Target, Large polyvalent protein associated domain-containing protein from Bacillota: MTSIYYQANRSYPLTQSEQEQVAQILKECEKSYPFPERGEALRQYSYDPADPACIFSGSAKLPYPYDDDDETMEMQTEALFFLIEWLTSVRRVIPDAQWDASLEDVELIWDEENGYRLMTNEEYEDYY

Starting nanobody, numbered sequentially along the chain: EVQLVESGGGLVKPGGSLRLSCAASGFTGIIGYMAWFRQAPGKEREFVSAIDLLGGTRYADSVKGRFTISRDNAKNSLYLQMNSLRAEDTAVYYCAALEYTPYGKARSDELVWGQGTLVTVSS

Predicted structure:
């Protein structure tokens, strides 16, 4: 089972405007998600008062493969890139937070101009 | 630009096995989708099997249970293990791939193709 995980930390809570924008993004992500029967759109965890600096966190389970599904040859790849694009939108609402995001234990890379991306094979070999 | 080079084809008796390989090179992004197609003489090219970036697999009904697709992301290689081969599996087998940017935008909406490797199943 493969998931992406994300967390934003900041010393003060989401503002009302930030909450409204994030909620709208998550709602639209869920509506447009291409594989709702087999995976998850971006989800937000409930606030944990034991970790007050974590102002936004969540995960999304990637769709699992069926070998007899004729219409979704690229399902996992499409879902992954769909989700990191929407996660980019969330991060841009809260740009002053300290973000951590990963595909399982492998870091997703933040590019200020273009948003989240995967490591290239060269980068992966250099770090791992 | 991406290049795909197939190998492992040959002549084999019915009931035999072969393992095809496809090496990808020249890409600058992510090879997200890889697949095997085949073309028998006088017929149209047909889908055989595909494997997604994270290992999800799909097979044509005619090869399910006999063929196994796999990929090695560290070597950027694609494999097809073909067991219980039949005369009707005789074809040129092609490797195909779709390259994405690291941000998930397809570099082309068309597959990149290898030059093919011939598999002949004959008694």
């Amino acid at each position: 089972m493969t998931s992406i995980y994300y967390q934003a930390n900041r010393s003060y809570p989401l503002t009302q405007s930030e909450q409204e924008q994030v909620a709208q993004i998550l709602k639209e992500c869920e509506k447009s998600y291409p594989f709702p029967e087999r995976g998850e759109a971006l989800r937000q965890y409930s606030y944990d008062p034991a970790d007050p600096a974590c102002i936004f966190s969540g995960s999304a389970k990637l769709p699992y493969p069926y070998d007899d599904d004729d219409e979704t040859m690229e399902m996992q790849t499409e879902a992954l890139f769909f989700l990191i694009e929407w996660l980019t939108s969330v991060r841009r609402v809260i740009p002053d937070a300290q973000w951590d995001a990963s595909l399982e234990d492998v870091e997703l890379i933040w590019d200020e101009e273009n948003g989240y991306r995967l490591m290239t094979n060269e980068e992966y070999e250099d770090y791992y | 630009e991406v290049q795909l080079v197939e190998s492992g084809g040959g002549l084999v008796k019915p009931g035999g096995s072969l393992r095809l390989s496809c090496a990808a090179s020249g890409f600058t992004g992510i090879i997200g989708y890889m697949a095997w197609f085949r073309q028998a003489p006088g017929k149209e090219r047909e889908f055989v099997s595909a494997i997604d970036l994270l290992g999800g697999t799909r097979y044509a009904d005619s090869v399910k249970g006999r063929f196994t697709i796999s990929r090695d992301n560290a070597k950027n290689s694609l494999y097809l293990q073909m067991n219980s081969l039949r005369a009707e599996d005789t074809a040129v087998y092609y490797c195909a791939a779709l390259e994405y940017t690291p941000y998930g935008k397809a570099r082309s909406d068309e597959l990149v193709w290898g030059q093919g490797t011939l598999v002949t199943v004959s008694s």

All structures here are computed, and every effect on binding is a prediction rather than a measurement.

## Variant 1

Q: In the binder's CDR2, L54 rests against target Q76, while R58 touches target D69 and M73 and forms a salt bridge with D70. What happens to binding with L54→D and R58→K?

A: Predicted binding decreases, so the starting design remains the baseline. No reliable pose emerges to explain why, though aspartate may lose leucine's packing, and lysine offers fewer hydrogen bonds than arginine.

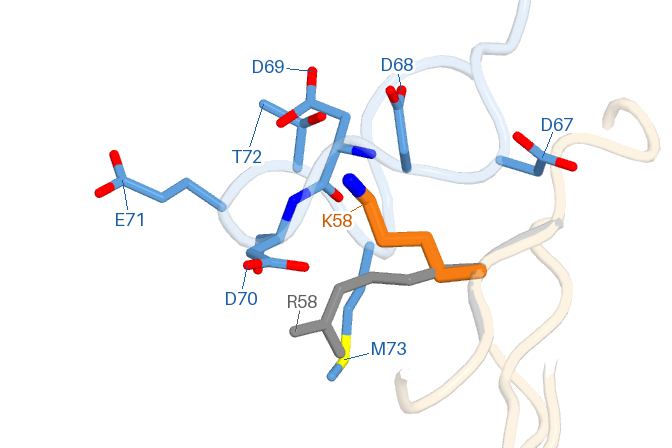
R58→K, overlaid on the earlier pose near target D69, D70 and M73, with the old side chain gray, the new one orange and target residues blue. These views use one predicted model apiece and draw its polar contacts as dashes; only those that persist from model to model count as bonds in the text.

## Variant 2

Q: Binder D52 in CDR2 hydrogen-bonds to target Q76 and T77. In CDR3, Y100 contacts target E74, T77 and F81, and G104 grazes F81. If only improvements qualify, does D52→L with Y100→H and G104→S make the cut?

A: It doesn't; modelled binding goes down, and the binder's placement is uncertain. Leucine cannot make aspartate's side-chain hydrogen bonds, but any of these swaps could be responsible.

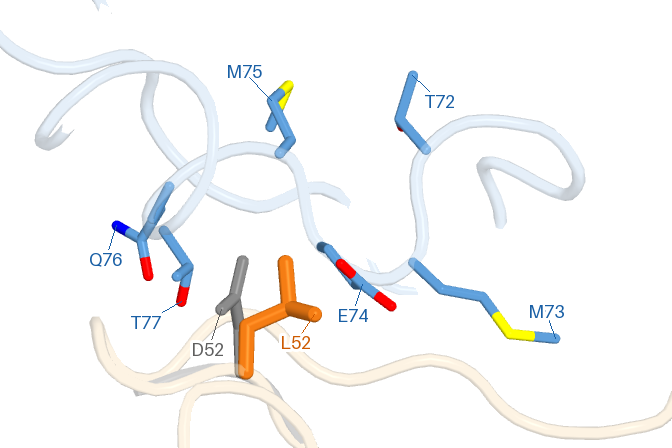
D52→L, overlaid on the earlier pose beside target M73, Q76 and T77.

## Variant 3

Q: Binder I31 in CDR1 has no stable contact. P102 in CDR3 lies against target R117 and pairs backbones with L118. Does the variant with I31→T and P102→E bind less well than the baseline?

A: No, it is predicted to bind far better and becomes the baseline. T31 hydrogen-bonds to target N121 through both backbone and side chain, and binder G29 gains a backbone bond there too. E102 keeps proline's contacts and adds target T120. Anchoring CDR1 with a small polar residue plausibly helps, although neither swap is tested alone.

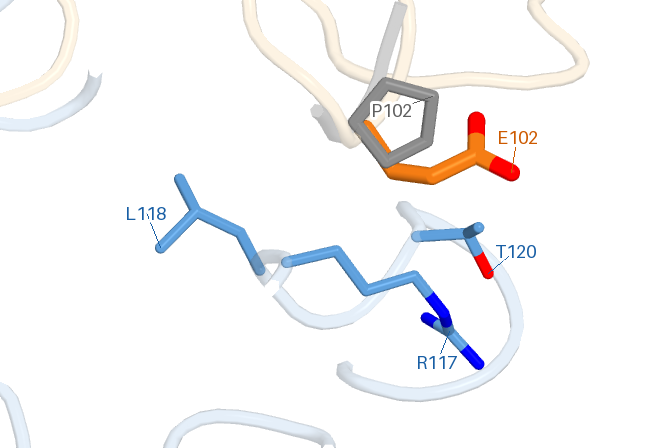
P102→E beside target R117, L118 and T120.

## Variant 4

Q: Binder T28 in CDR1 skims target T120. In CDR2, G56 skims target M73, and D52 now sits against M73 and the like-charged E74. Do T28→L, D52→N and G56→S damage the interface?

A: No, they are expected to benefit binding, and all three enter the baseline. N52 hydrogen-bonds to target Q76 and the backbone of M73, S56 also bonds to Q76, and L28 still only skims T120. The likely explanation is that neutral polar groups suit this helix while removing a repulsion.

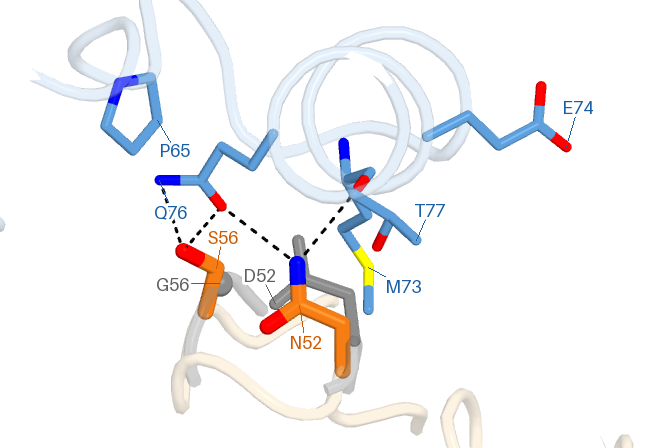
D52→N and G56→S near target M73, E74, Q76 and T77.

## Variant 5

Q: Binder Y33 in CDR1 leans on target M73, and G104 in CDR3 hardly reaches target F81. True or false: Y33→H with G104→F strengthens binding.

A: False; computed binding gets much weaker. H33 still meets M73, and F104 now presses on target T77 and F81, but binder framework residue N76 loses its hold on target N121. Added bulk in CDR3 may disturb the fit, though the contacts do not clearly explain so large a drop.

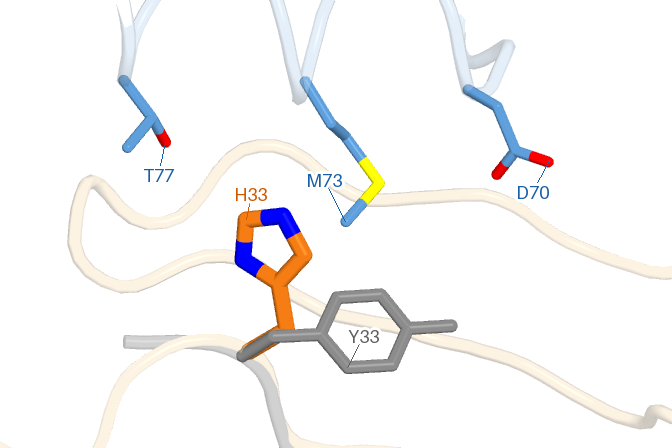
Y33→H near target D70, M73 and T77.

## Variant 6

Q: Binder N52 hydrogen-bonds to target M73 and Q76, and E102 contacts target R117, L118 and T120. Does the variant with N52→F and E102→W bind more tightly than the baseline?

A: No; predicted binding is far weaker, with no dependable arrangement of the two proteins. Phenylalanine lacks asparagine's hydrogen-bonding amide, and either large aromatic side chain could crowd its site.

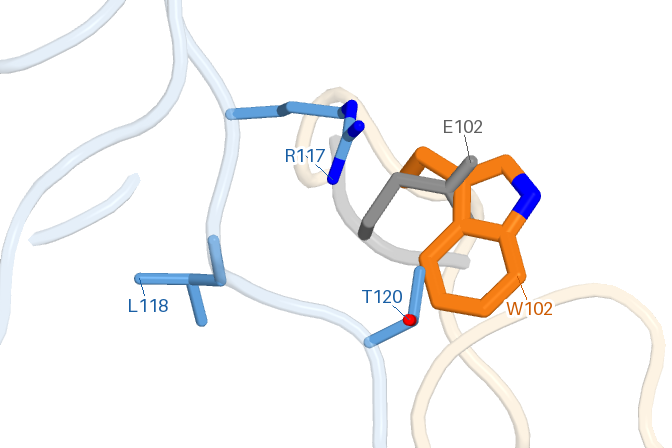
E102→W beside target R117, L118 and T120.

## Variant 7

Q: Binder G32 in CDR1 makes no lasting contact, while E102 lies along target R117, L118 and T120. Suppose G32→V and E102→P are introduced. What happens to binding?

A: Modelled binding increases greatly, and both swaps are carried forward. V32 nestles against target T77 and F81, while its neighbors gain contacts: I30 with target M119, and Y33 with E74 and T77. P102 retains the R117 packing and L118 backbone bond. Valine probably fills a nonpolar gap and proline may stiffen CDR3, but their contributions cannot be separated.

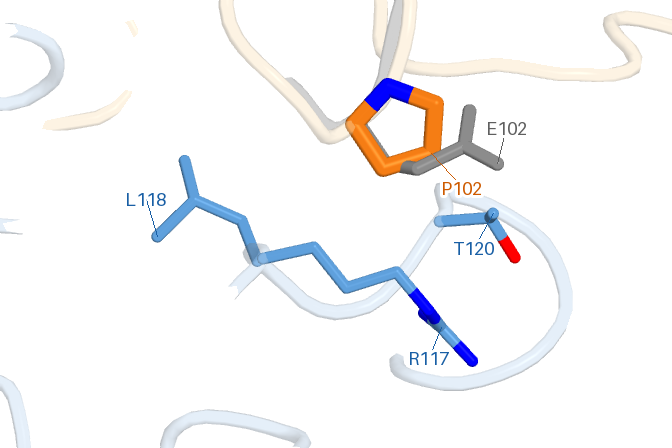
E102→P beside target R117, L118 and T120.

## Variant 8

Q: In CDR2, binder N52 and S56 both touch target M73 and hydrogen-bond to Q76. R58 lies on target D70 and M73, now forming a salt bridge with E74. Does N52→I with S56→I and R58→Y qualify as an improvement?

A: It doesn't; expected binding falls sharply, and no trustworthy pose is found. The swaps remove two small hydrogen-bonding groups and a positive charge, probably leaving the loop poorly matched to this polar, acidic surface.

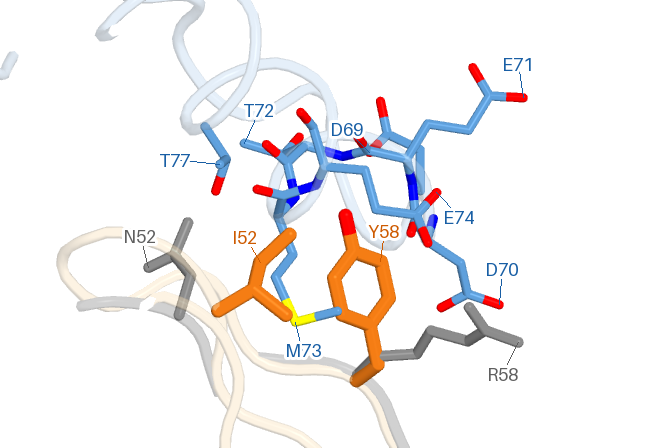
R58→Y and N52→I, overlaid on the earlier pose near target D70, M73 and E74.

## Variant 9

Q: In CDR1, binder I30 covers target L118, M119 and T120. Y33 spans target M73, E74 and T77, hydrogen-bonding to the last. Does the variant with I30→Y and Y33→N bind less well than the baseline?

A: Yes, far less well in the prediction. Y30 finds no steady partner, N33 only brushes T77, and binder T31 loses its bonds to target N121. Enlarging one side chain while shrinking the other seems to unseat the loop.

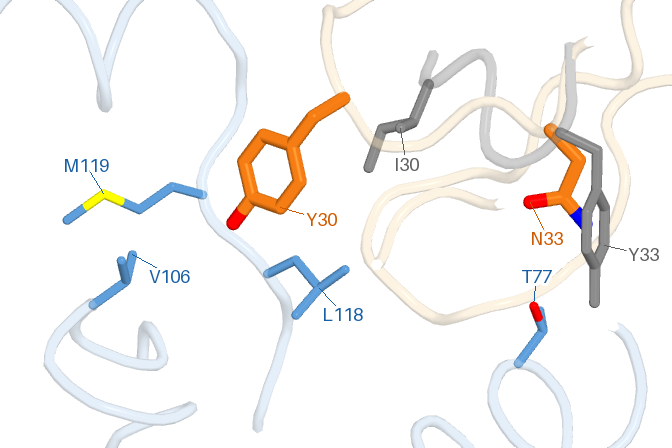
I30→Y and Y33→N near target T77, L118 and M119, with the old binder overlaid on the new pose.

## Variant 10

Q: In CDR1, binder L28 lightly touches target T120, and G29 bonds backbone to backbone with target N121. Do L28→H and G29→S harm the interface?

A: Yes, binding is predicted to suffer badly. H28 grazes target T120 and E122, and S29 keeps the backbone bond. Binder I30 loses target M119, and binder N76 loses its bond to target E125. These modest changes explain little, though the loop may need glycine's flexibility.

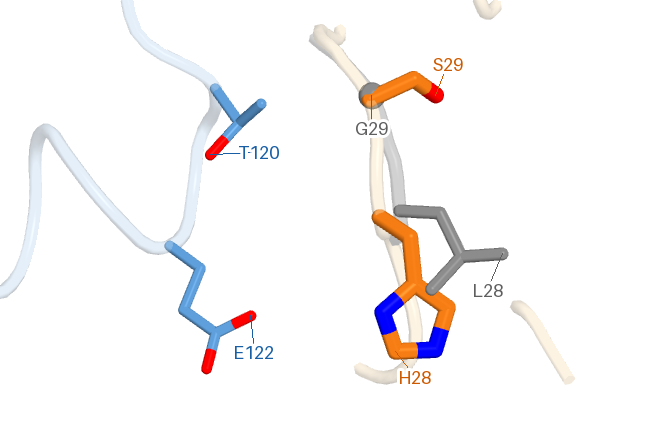
G29→S and L28→H near target T120 and E122.

## Variant 11

Q: Binder Y33 and N52 hold the target helix between M73 and T77, while T101 in CDR3 just reaches target F81. True or false: Y33→I, N52→D and T101→D together strengthen binding.

A: False; modelled binding gets much weaker. I33 has no stable contact, D52 touches M73 without asparagine's hydrogen bonds, and D101 remains marginal. Binder R58 also loses its salt bridge to target E74. Losing the ring and bringing negative charge toward an acidic helix are both plausible costs.

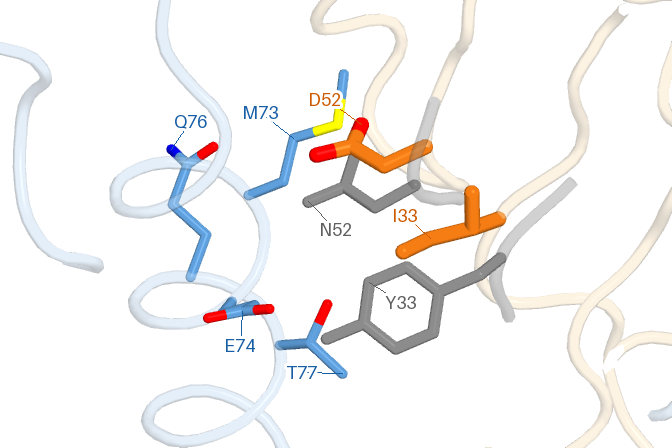
N52→D and Y33→I beside target M73, E74, Q76 and T77.

## Variant 12

Q: Binder G29 pairs with the backbone of target N121, and L54 rests on target Q76 and L103. Does the variant with G29→T and L54→N bind more tightly than the baseline?

A: No; computed binding is far weaker, and the binder shifts. T29 touches target L118 and still bonds to N121, while N54 reaches target M1 and E104. CDR1 gains other backbone bonds to N121, but binder I30 loses its packing along target L118 to T120. The new polar contacts apparently cannot replace that snug fit.

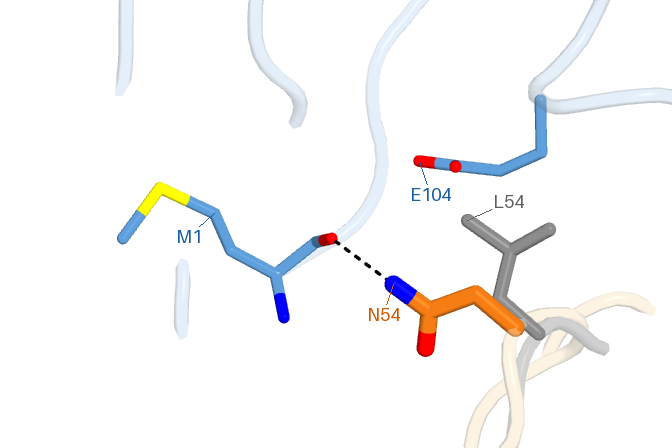
L54→N near target M1 and E104, with the old binder overlaid on the new pose.

## Variant 13

Q: Binder Y33 and CDR2 residue A50 both contact target M73. Y103 in CDR3 hydrogen-bonds to target D111 and lies against N114, Y116 and R117. What happens to binding with Y33→P, A50→D and Y103→F?

A: Predicted binding decreases steeply, and the pose is too uncertain to read. Each swap has a possible cost: proline removes an aromatic ring and constrains the backbone, aspartate puts charge beside methionine, and phenylalanine lacks the hydroxyl for D111.

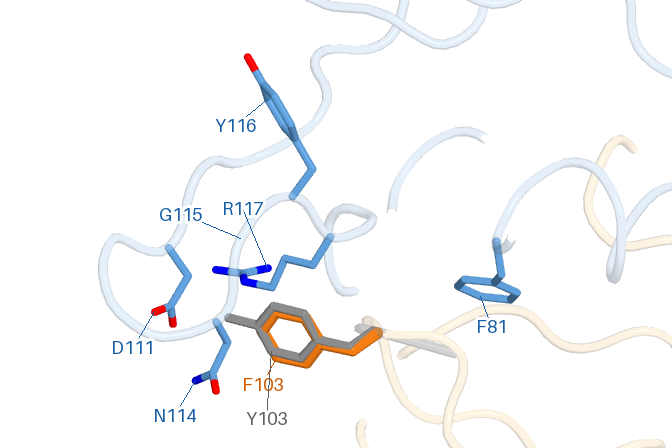
Y103→F among target D111, N114, Y116 and R117.

## Variant 14

Q: Besides their ring contacts, binder Y33 and Y103 hydrogen-bond to target T77 and D111, respectively. With room only for variants that improve binding, does Y33→I with Y103→H qualify?

A: It doesn't; expected binding goes far down. I33 touches only target M73, and H103 keeps target N114 and R117 but loses D111 and Y116. Tyrosine's combination of reach, broad surface and hydroxyl probably matters at one or both sites.

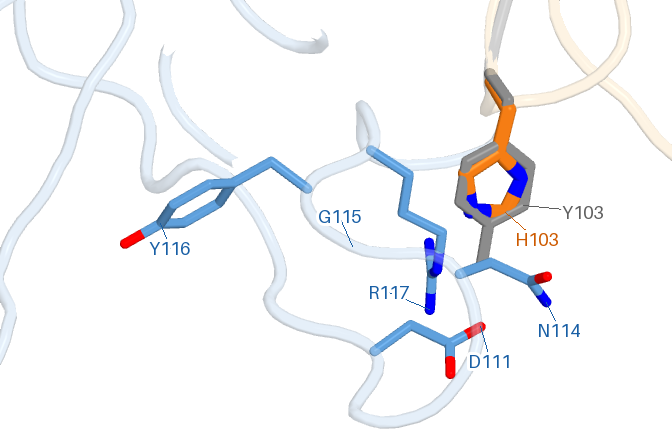
Y103→H among target D111, N114, Y116 and R117.

## Variant 15

Q: Binder I30 sits along target L118 to T120, and R58 contacts target D70, M73 and E74. Does the variant with I30→Y and R58→H bind less well than the baseline?

A: Yes, it is modelled to bind much less well. Y30 meets target M119, Y124 and N121, but binder G29 and T31 lose their bonds to N121. H58 contacts target D68 and D70 without the E74 salt bridge. As in variant 9, tyrosine at position 30 accompanies a loss of the T31 bonds, suggesting it is too bulky.

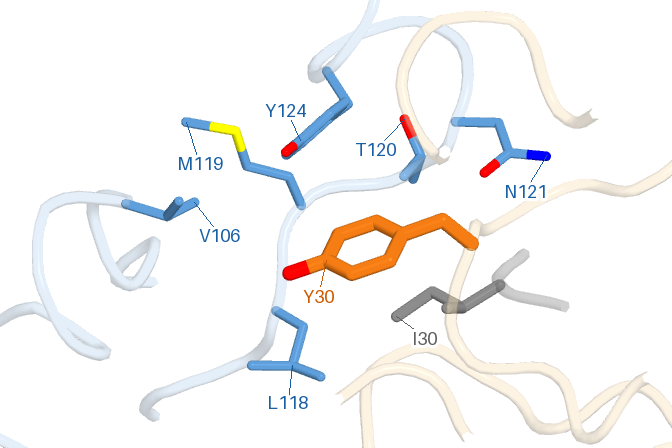
I30→Y near target L118, M119, N121 and Y124.

## Variant 16

Q: Binder R58 pairs its charge with target E74, and P102 touches target R117 while bonding to the L118 backbone. Do R58→V and P102→W damage the interface?

A: Yes, predicted binding suffers greatly. V58 retains packing against target D70 and M73 but cannot form the salt bridge. W102 keeps R117 but loses the backbone bond, and binder I30 and Y33 also shed contacts. Packing alone seems a poor substitute for the lost polar interactions.

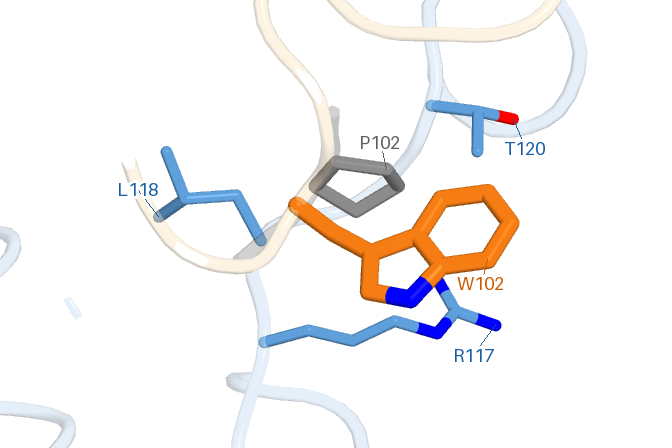
P102→W beside target R117, L118 and T120.

## What the predictions favor

The best design is variant 7, predicted to bind far better than the start. It carries T28→L, I31→T, G32→V, D52→N and G56→S, with proline back at position 102.

Its sequence: EVQLVESGGGLVKPGGSLRLSCAASGFLGITVYMAWFRQAPGKEREFVSAINLLGSTRYADSVKGRFTISRDNAKNSLYLQMNSLRAEDTAVYYCAALEYTPYGKARSDELVWGQGTLVTVSS

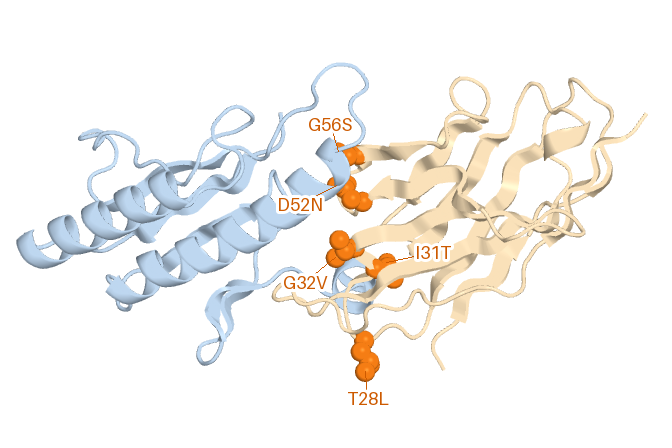
The final complex, with the target pale blue, the binder pale orange and side chains that differ from the start as orange spheres.

Because swaps are always tested in groups, preferences at single positions are inferences. In CDR1, the predictions favor flexible G29, aliphatic I30 and small polar T31 along target L118 to N121, followed by compact nonpolar V32 against target T77 and F81 and aromatic Y33 over target M73 to T77.

In CDR2, they favor neutral hydrogen-bonding N52 and S56 facing target Q76, nonpolar A50 and L54 for packing, and long, positive R58 by target D70 and E74. In CDR3, P102 preserves the backbone bond to target L118, and Y103 supplies a hydroxyl for target D111.

The predictions disfavor aromatic bulk at binder positions 30 and 102, hydrophobic or acidic side chains at 52, and combinations that replace G29, Y33, L54, R58 or Y103.